A proline set within a helix marks the site on this target, a DUF1330 domain-containing protein from Betaproteobacteria. Leucines and a valine flank it, forming a nonpolar patch among charged and polar neighbours.

The target sequence is: MPAYIVVDTVIKNEAEMEQYKLRAKPLVEKFGGQYLARGGQLVVKEHKLWSPTRIVLLRFDSVKQAEDFYESVEYQELLPVSRKAADRTFLIVEGIE

The starting binder is an antibody Fv: VH: QVQLQQPGSELVRPGASVKLSCKASGYDLTFYFRHWVKQRPGQGLEWIGNIAHVFDIINYNEKFKRKATLTVDTSSNTAYMELSSLTSEDSAVYFCTVPLPGYWGQGTSVTVSS VL: DVVMTQTPLSLPVSLGDQASISCRSSQSHLPPGYIILRHWYLQKPGQSPKLLIYKASELASGVPDRFSGSGSGTDFTLKISRVEAEDLGVYFCSQSVEALLTFGGGTKLEIK

Structures and binding effects alike are computed rather than measured, so even the plausible ones remain predictions. Binder residues carry HC or LC, for heavy or light chain, and are numbered sequentially along each chain. Residues without a chain label belong to the target.

At the start, HC F33 and HC I57 rest against the proline, P80. HC F55 spans Q19 and V81, HC F31 and HC Y32 meet R23, and HC L100 lies on V73. The first light-chain loop reaches from Y70 to R83, which also forms a salt bridge with LC E98. Each variant is built on and compared with the reference, the best design so far.

The first variant tries HC F31->Y and LC Y34->Q, and modelled binding holds steady. HC 31 gives up its contact with Q19 and its backbone hydrogen bond to R23, while LC Q34 only grazes R83, to which the tyrosine was hydrogen-bonded. The contacts do not explain why these losses cost so little. The starting design remains the reference.

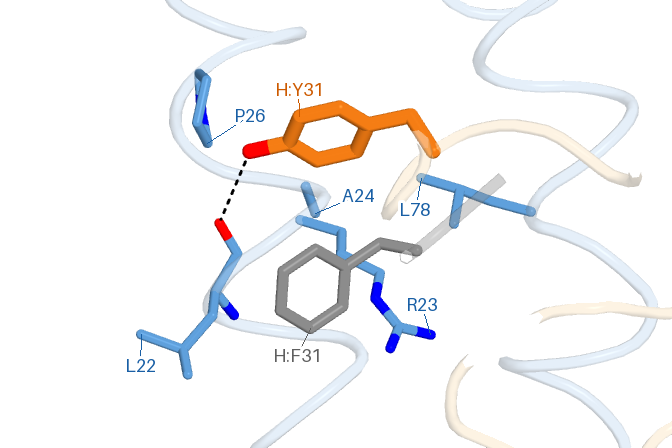
HC F31->Y, with the old binder laid onto the new pose, shows the old side chain in gray, the new in orange and target L22, R23, A24, P26 and L78 in blue. Each close-up shows one of several predicted models, with close polar atoms joined by dashes; the discussion ignores those that don't recur across predictions.

For HC Y32->F, HC F55->L and LC G33->S, the prediction is sharply reduced binding. The original residues touch R23, Q19 and V81 and, through the glycine backbone, bond to R83. The variant cannot be placed reliably on the target, so its new contacts are unknown.

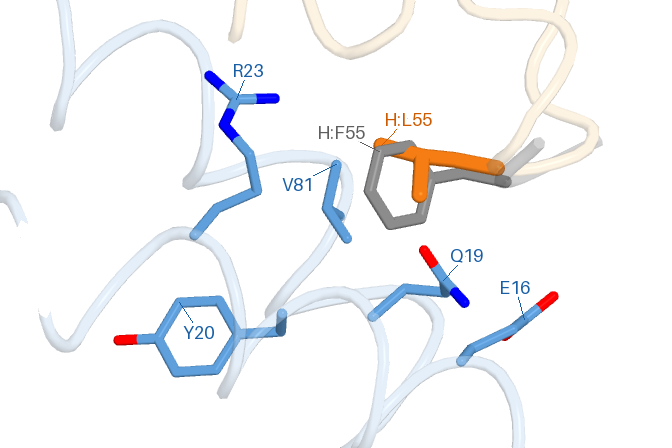
HC F55->L is shown with target E16, Q19, Y20, R23 and V81.

Carrying HC D56->I and LC L37->H, the Fv is expected to bind more weakly than the reference. HC D56 only brushes K84, whereas LC L37 sits against V73 and Q76. A more polar histidine may suit that spot poorly, but there is no dependable pose to check this against.

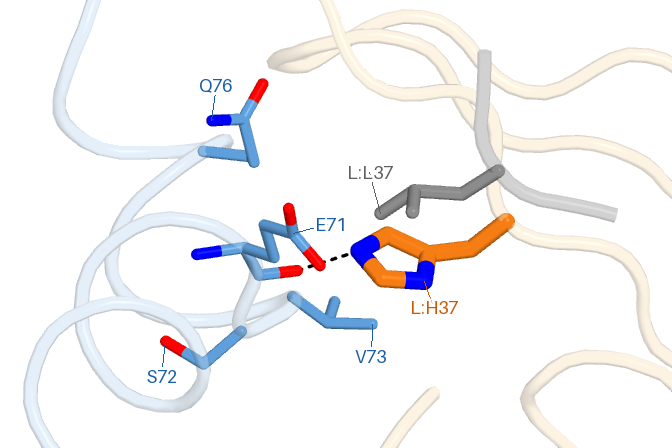
LC L37->H is shown with target E71, S72, V73 and Q76.

With LC G33->T and LC I35->F, predicted binding suffers badly. In the reference, the glycine backbone bonds to R83 and the isoleucine fits against Y70, E71 and Q76. Both replacements add bulk, so crowding is a reasonable guess, although the new pose is uncertain.

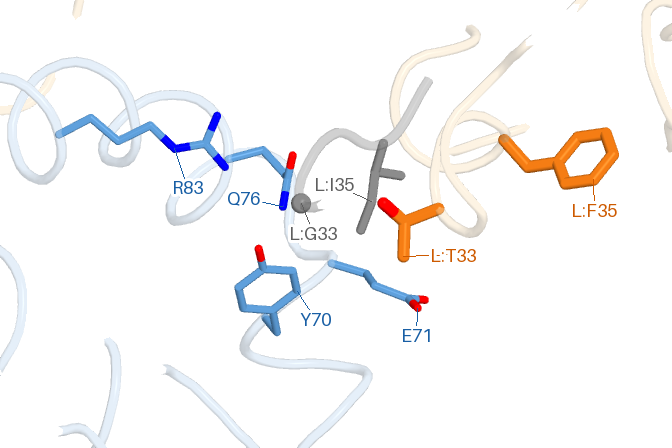
LC G33->T and LC I35->F are laid onto the earlier design's pose, beside target Y70, E71, Q76 and R83.

The variant with HC F31->N, HC F55->L and LC L37->F has lower computed affinity than the reference. It removes the aromatic rings beside Q19 and enlarges the side chain facing V73 and Q76. No trustworthy pose emerges to show which change matters.

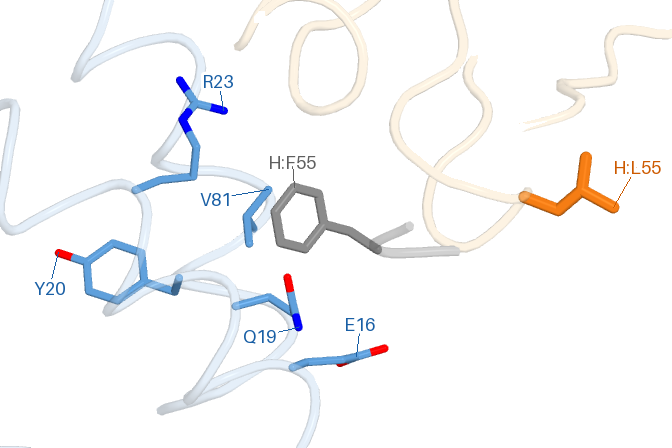
HC F55->L is laid onto the earlier design's pose, beside target E16, Q19, Y20, R23 and V81.

The predicted effect of HC I57->M and HC L100->F is strongly positive. The flexible methionine keeps the contacts with P80, V81 and K84, and the phenylalanine extends from V73 to E74. The light chain adjusts too: the LC P32 backbone bonds to R83, the LC G33 backbone switches from R83 to Q76, and LC Y34 gains L79. A closer overall fit may be responsible, even though HC F33 and LC E98 ease away from P80. Both replacements enter the new reference.

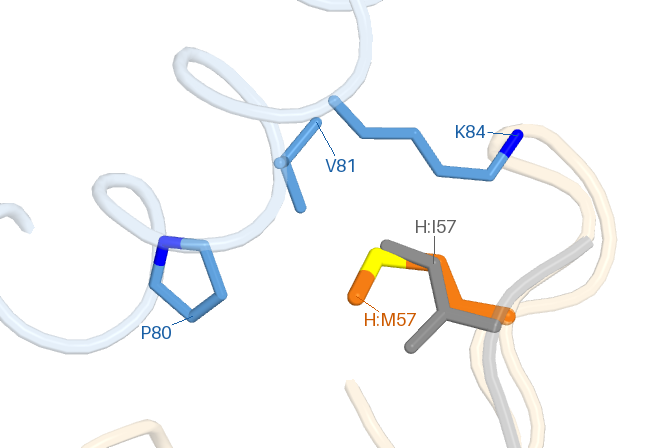
HC I57->M is shown with target P80, V81 and K84.

Next come HC V54->G, HC D56->N and LC E98->G, and modelled binding rises. HC 54 and LC 98 only skim the target before and after. HC D56, however, sits near the likewise negative E16, and a neutral asparagine plausibly relieves that repulsion. Elsewhere, HC F33 gains E77 and HC F55 gains R23, while LC K55 loses a hydrogen bond to the E71 backbone. This variant becomes the reference.

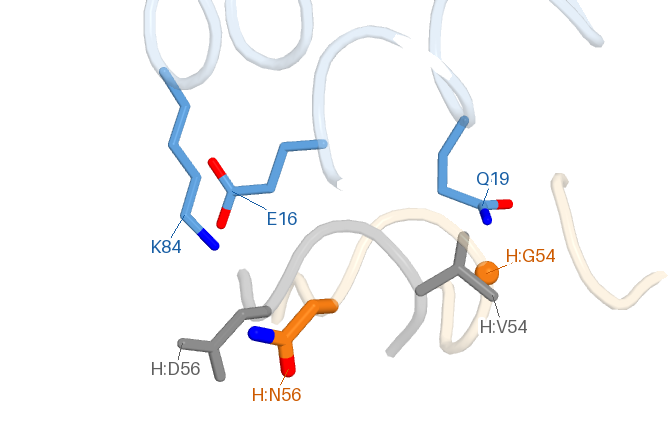
HC D56->N and HC V54->G are shown with target E16, Q19 and K84.

For HC H35->K and LC Y34->W, the prediction is greatly reduced binding. The lysine turns a glancing contact with E77 into a salt bridge, and the tryptophan covers L79, P80 and R83 as the tyrosine did. Yet HC Y32 leaves R23, LC P32 loses its bond to R83, and HC F31 picks up P26, L27 and K30. The salt bridge may not repay the cost of stripping water from the lysine, or the larger ring may disturb the fit.

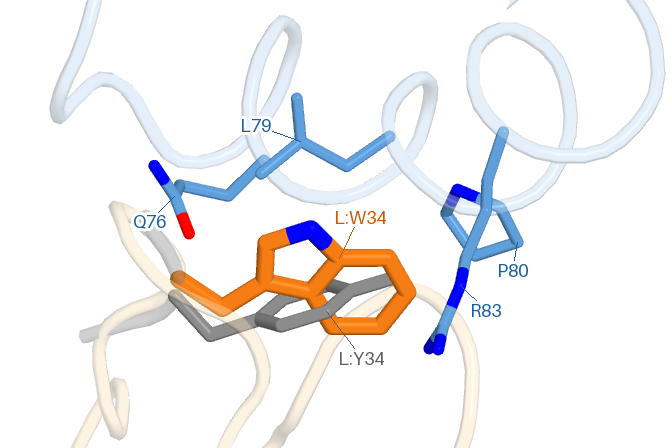
LC Y34->W is shown with target Q76, L79, P80 and R83.

Carrying LC Y34->L, LC L37->W and LC G98->L, the Fv is expected to be a much weaker binder. LC 34 lets go of L79 and P80, the tryptophan spreads onto E71 and S72, and LC L98 reaches L79 and R83. The pose shifts and HC F100 loses E74, suggesting that the added bulk displaces the binder.

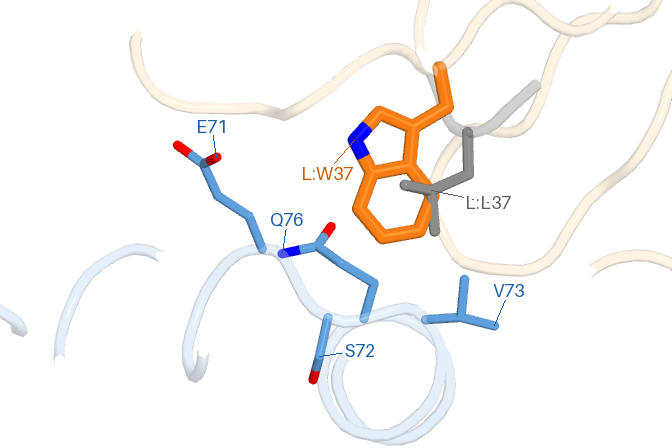
LC L37->W is shown with target E71, S72, V73 and Q76.

With HC H35->Y, LC P32->E and LC I35->V, predicted binding improves. The tyrosine hydrogen-bonds to E77, which the histidine hardly reached. LC E32 preserves the backbone bond to R83, and the smaller valine still contacts E71 and Q76, with its backbone bonded to the latter. The new bond is the most visible change, but any of the replacements could account for the gain. All three pass into the reference.

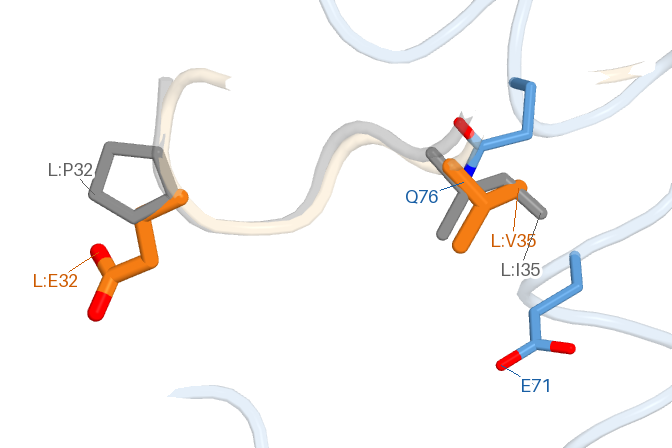
LC I35->V and LC P32->E are shown with target E71 and Q76.

The variant with LC G33->S and LC Y34->K has far lower computed affinity. The serine touches Y70 and bonds to Q76, and LC E32 trades its backbone bond to R83 for a salt bridge. The lysine finds no lasting partner, where the tyrosine covered L79 and P80. Losing that nonpolar cover, or the glycine's flexibility, may outweigh the new contacts.

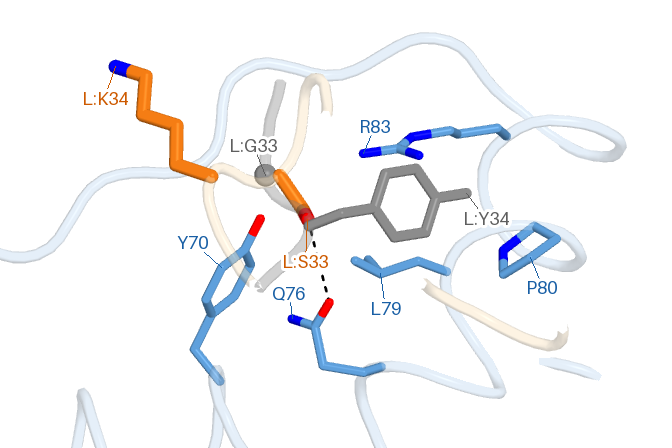
LC G33->S and LC Y34->K are shown with target Y70, Q76, L79, P80 and R83.

The predicted effect of HC Y32->N and HC F55->I is neutral. HC 32 loses its contact with R23, while the isoleucine keeps Q19, R23 and V81 but falls short of L78. Neither ring appears essential in this setting, and the reference stays unchanged.

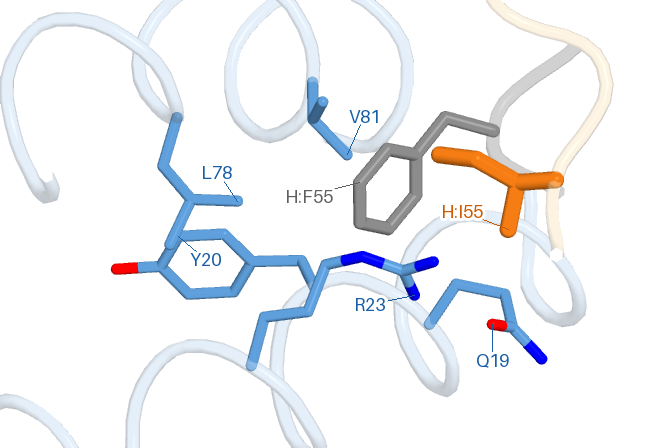
HC F55->I is shown with target Q19, Y20, R23, L78 and V81.

Next come HC Y35->K and LC G98->Y, and modelled binding drops steeply. A salt bridge replaces the hydrogen bond to E77, the new tyrosine leans on P80 where glycine made little contact, and HC F33 loses V81. Both variants with lysine at HC 35 fare badly, hinting that a charge is unwelcome there, though each also adds light-chain bulk.

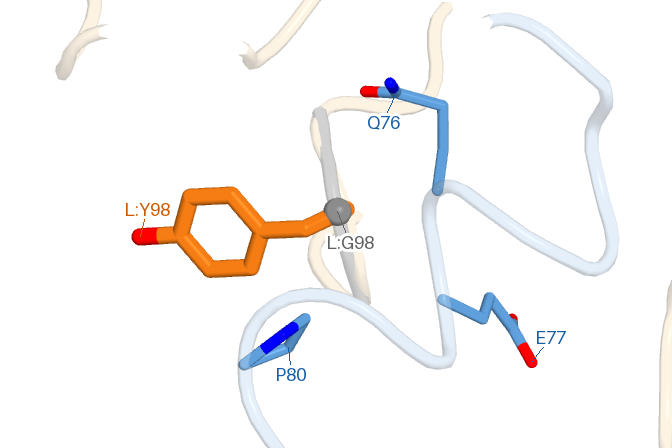
LC G98->Y is shown with target Q76, E77 and P80.

For HC Y32->F, LC G33->A and LC L37->F, the prediction is much reduced binding. HC 32 still meets R23, and LC 33 keeps its backbone bond to Q76. LC F37 spreads onto E71 and S72, as tryptophan did, while HC F100 loses E74 and HC F31 loses Q19 and its bond to R23. Extra volume under the light chain may be loosening the heavy chain's hold.

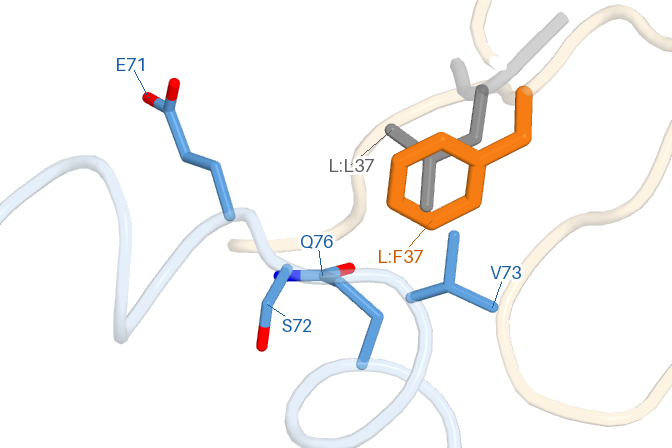
LC L37->F is shown with target E71, S72, V73 and Q76.

Carrying HC N56->D, LC V35->I and LC G98->E, all returns to starting residues, the Fv is expected to bind far more weakly. HC 56 loses the backbone bond to K84 that it makes in the reference, LC 35 keeps its contacts, and LC E98 merely grazes P80. HC F31 moves from Q19 and R23 to P26, L27 and K30. Repulsion between the restored acids and target E16 and E77 is a possible cause.

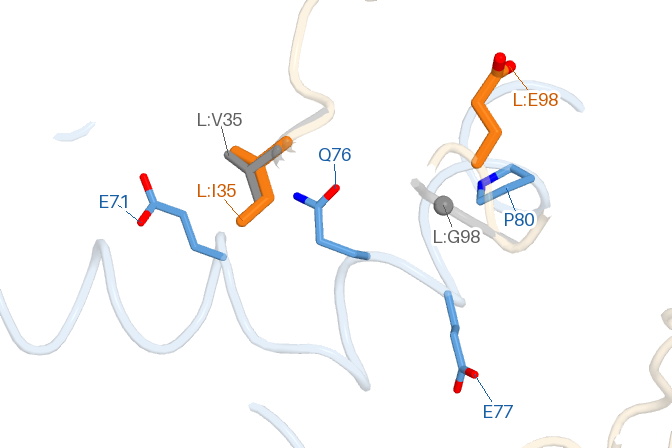
LC V35->I and LC G98->E are shown with target E71, Q76, E77 and P80.

With LC Y34->Q and LC V35->D, predicted binding suffers heavily. Neither new residue stays in touch with the target, whereas the old pair held L79, P80, E71 and Q76, and the pose shifts. Glutamine at LC 34 was tolerated in the first variant, so suspicion falls on placing an aspartate near E71, although the surrounding design has changed since then.

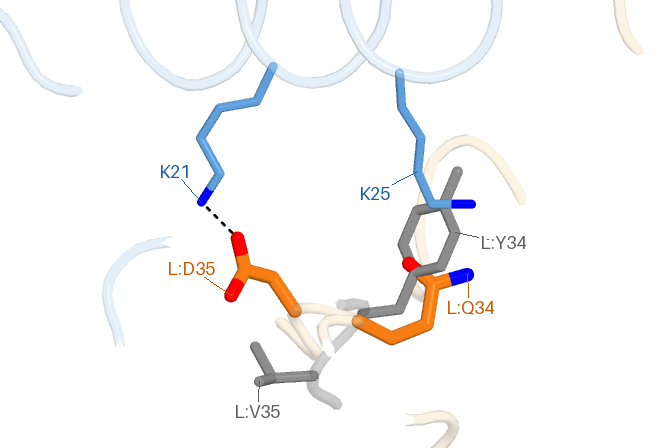
LC Y34->Q and LC V35->D are shown with target K21 and K25, the old binder laid onto the new pose.

The variant with HC Y35->S and HC N56->L has computed affinity similar to that of the reference. The hydrogen bond to E77 and the backbone bond to K84 both disappear, so neither seems essential. At HC 56, avoiding a negative charge may matter more than making a bond. These replacements are not carried forward.

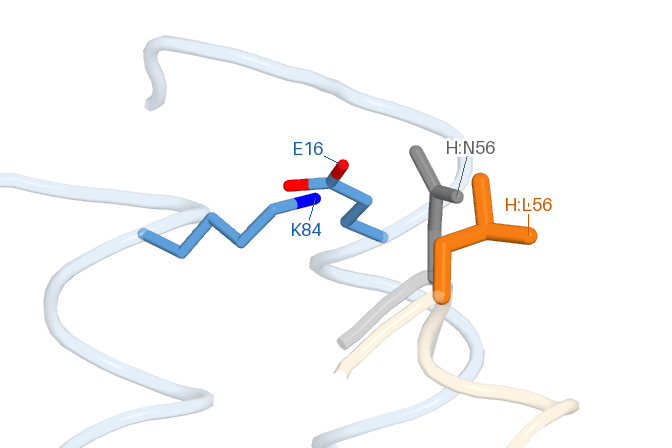
HC N56->L is shown with target E16 and K84.

The best design overall combines HC H35->Y, HC V54->G, HC D56->N, HC I57->M and HC L100->F with LC P32->E, LC I35->V and LC E98->G. Its interface is modelled with confidence, and it is predicted to bind far better than the starting Fv.

Its sequence is: VH: QVQLQQPGSELVRPGASVKLSCKASGYDLTFYFRYWVKQRPGQGLEWIGNIAHGFNMINYNEKFKRKATLTVDTSSNTAYMELSSLTSEDSAVYFCTVPFPGYWGQGTSVTVSS VL: DVVMTQTPLSLPVSLGDQASISCRSSQSHLPEGYVILRHWYLQKPGQSPKLLIYKASELASGVPDRFSGSGSGTDFTLKISRVEAEDLGVYFCSQSVGALLTFGGGTKLEIK

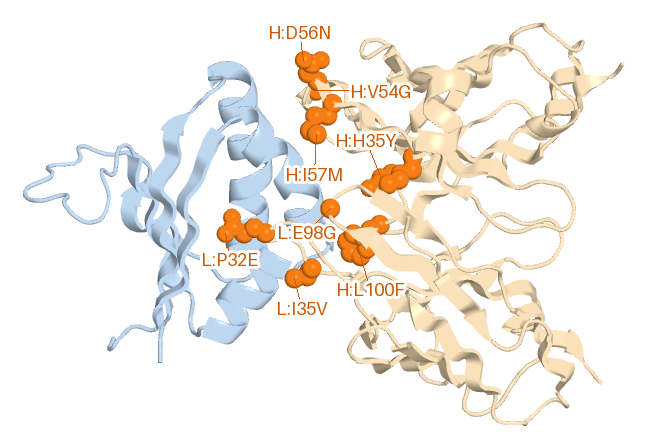
The whole final complex shows the target in pale blue and the binder in pale orange, with side chains that differ from the start as orange spheres.

The predictions favor a binder that lays well-sized nonpolar side chains along the target's helices. The largest gain comes jointly from methionine at HC 57, over P80, V81 and K84, and phenylalanine at HC 100, over V73 and E74. HC F31, HC F33 and a hydrophobic residue at HC 55, either phenylalanine or isoleucine, extend the interface across Q19, R23, E77 and V81. On the light chain, they favor a compact first loop whose backbone bonds to Q76 and R83, with glycine at LC 33, tyrosine at LC 34 over L79 and P80, valine at LC 35 and leucine at LC 37. Neutral residues suit HC 35 and HC 56, and glycine suits LC 98.

The predictions argue against acids at HC 56, LC 35 and LC 98, lysine at HC 35 or LC 34, rings at LC 37, and added bulk at LC 33 or LC 98, even where these bring new contacts. Because every variant combines replacements, each single-position preference remains an inference.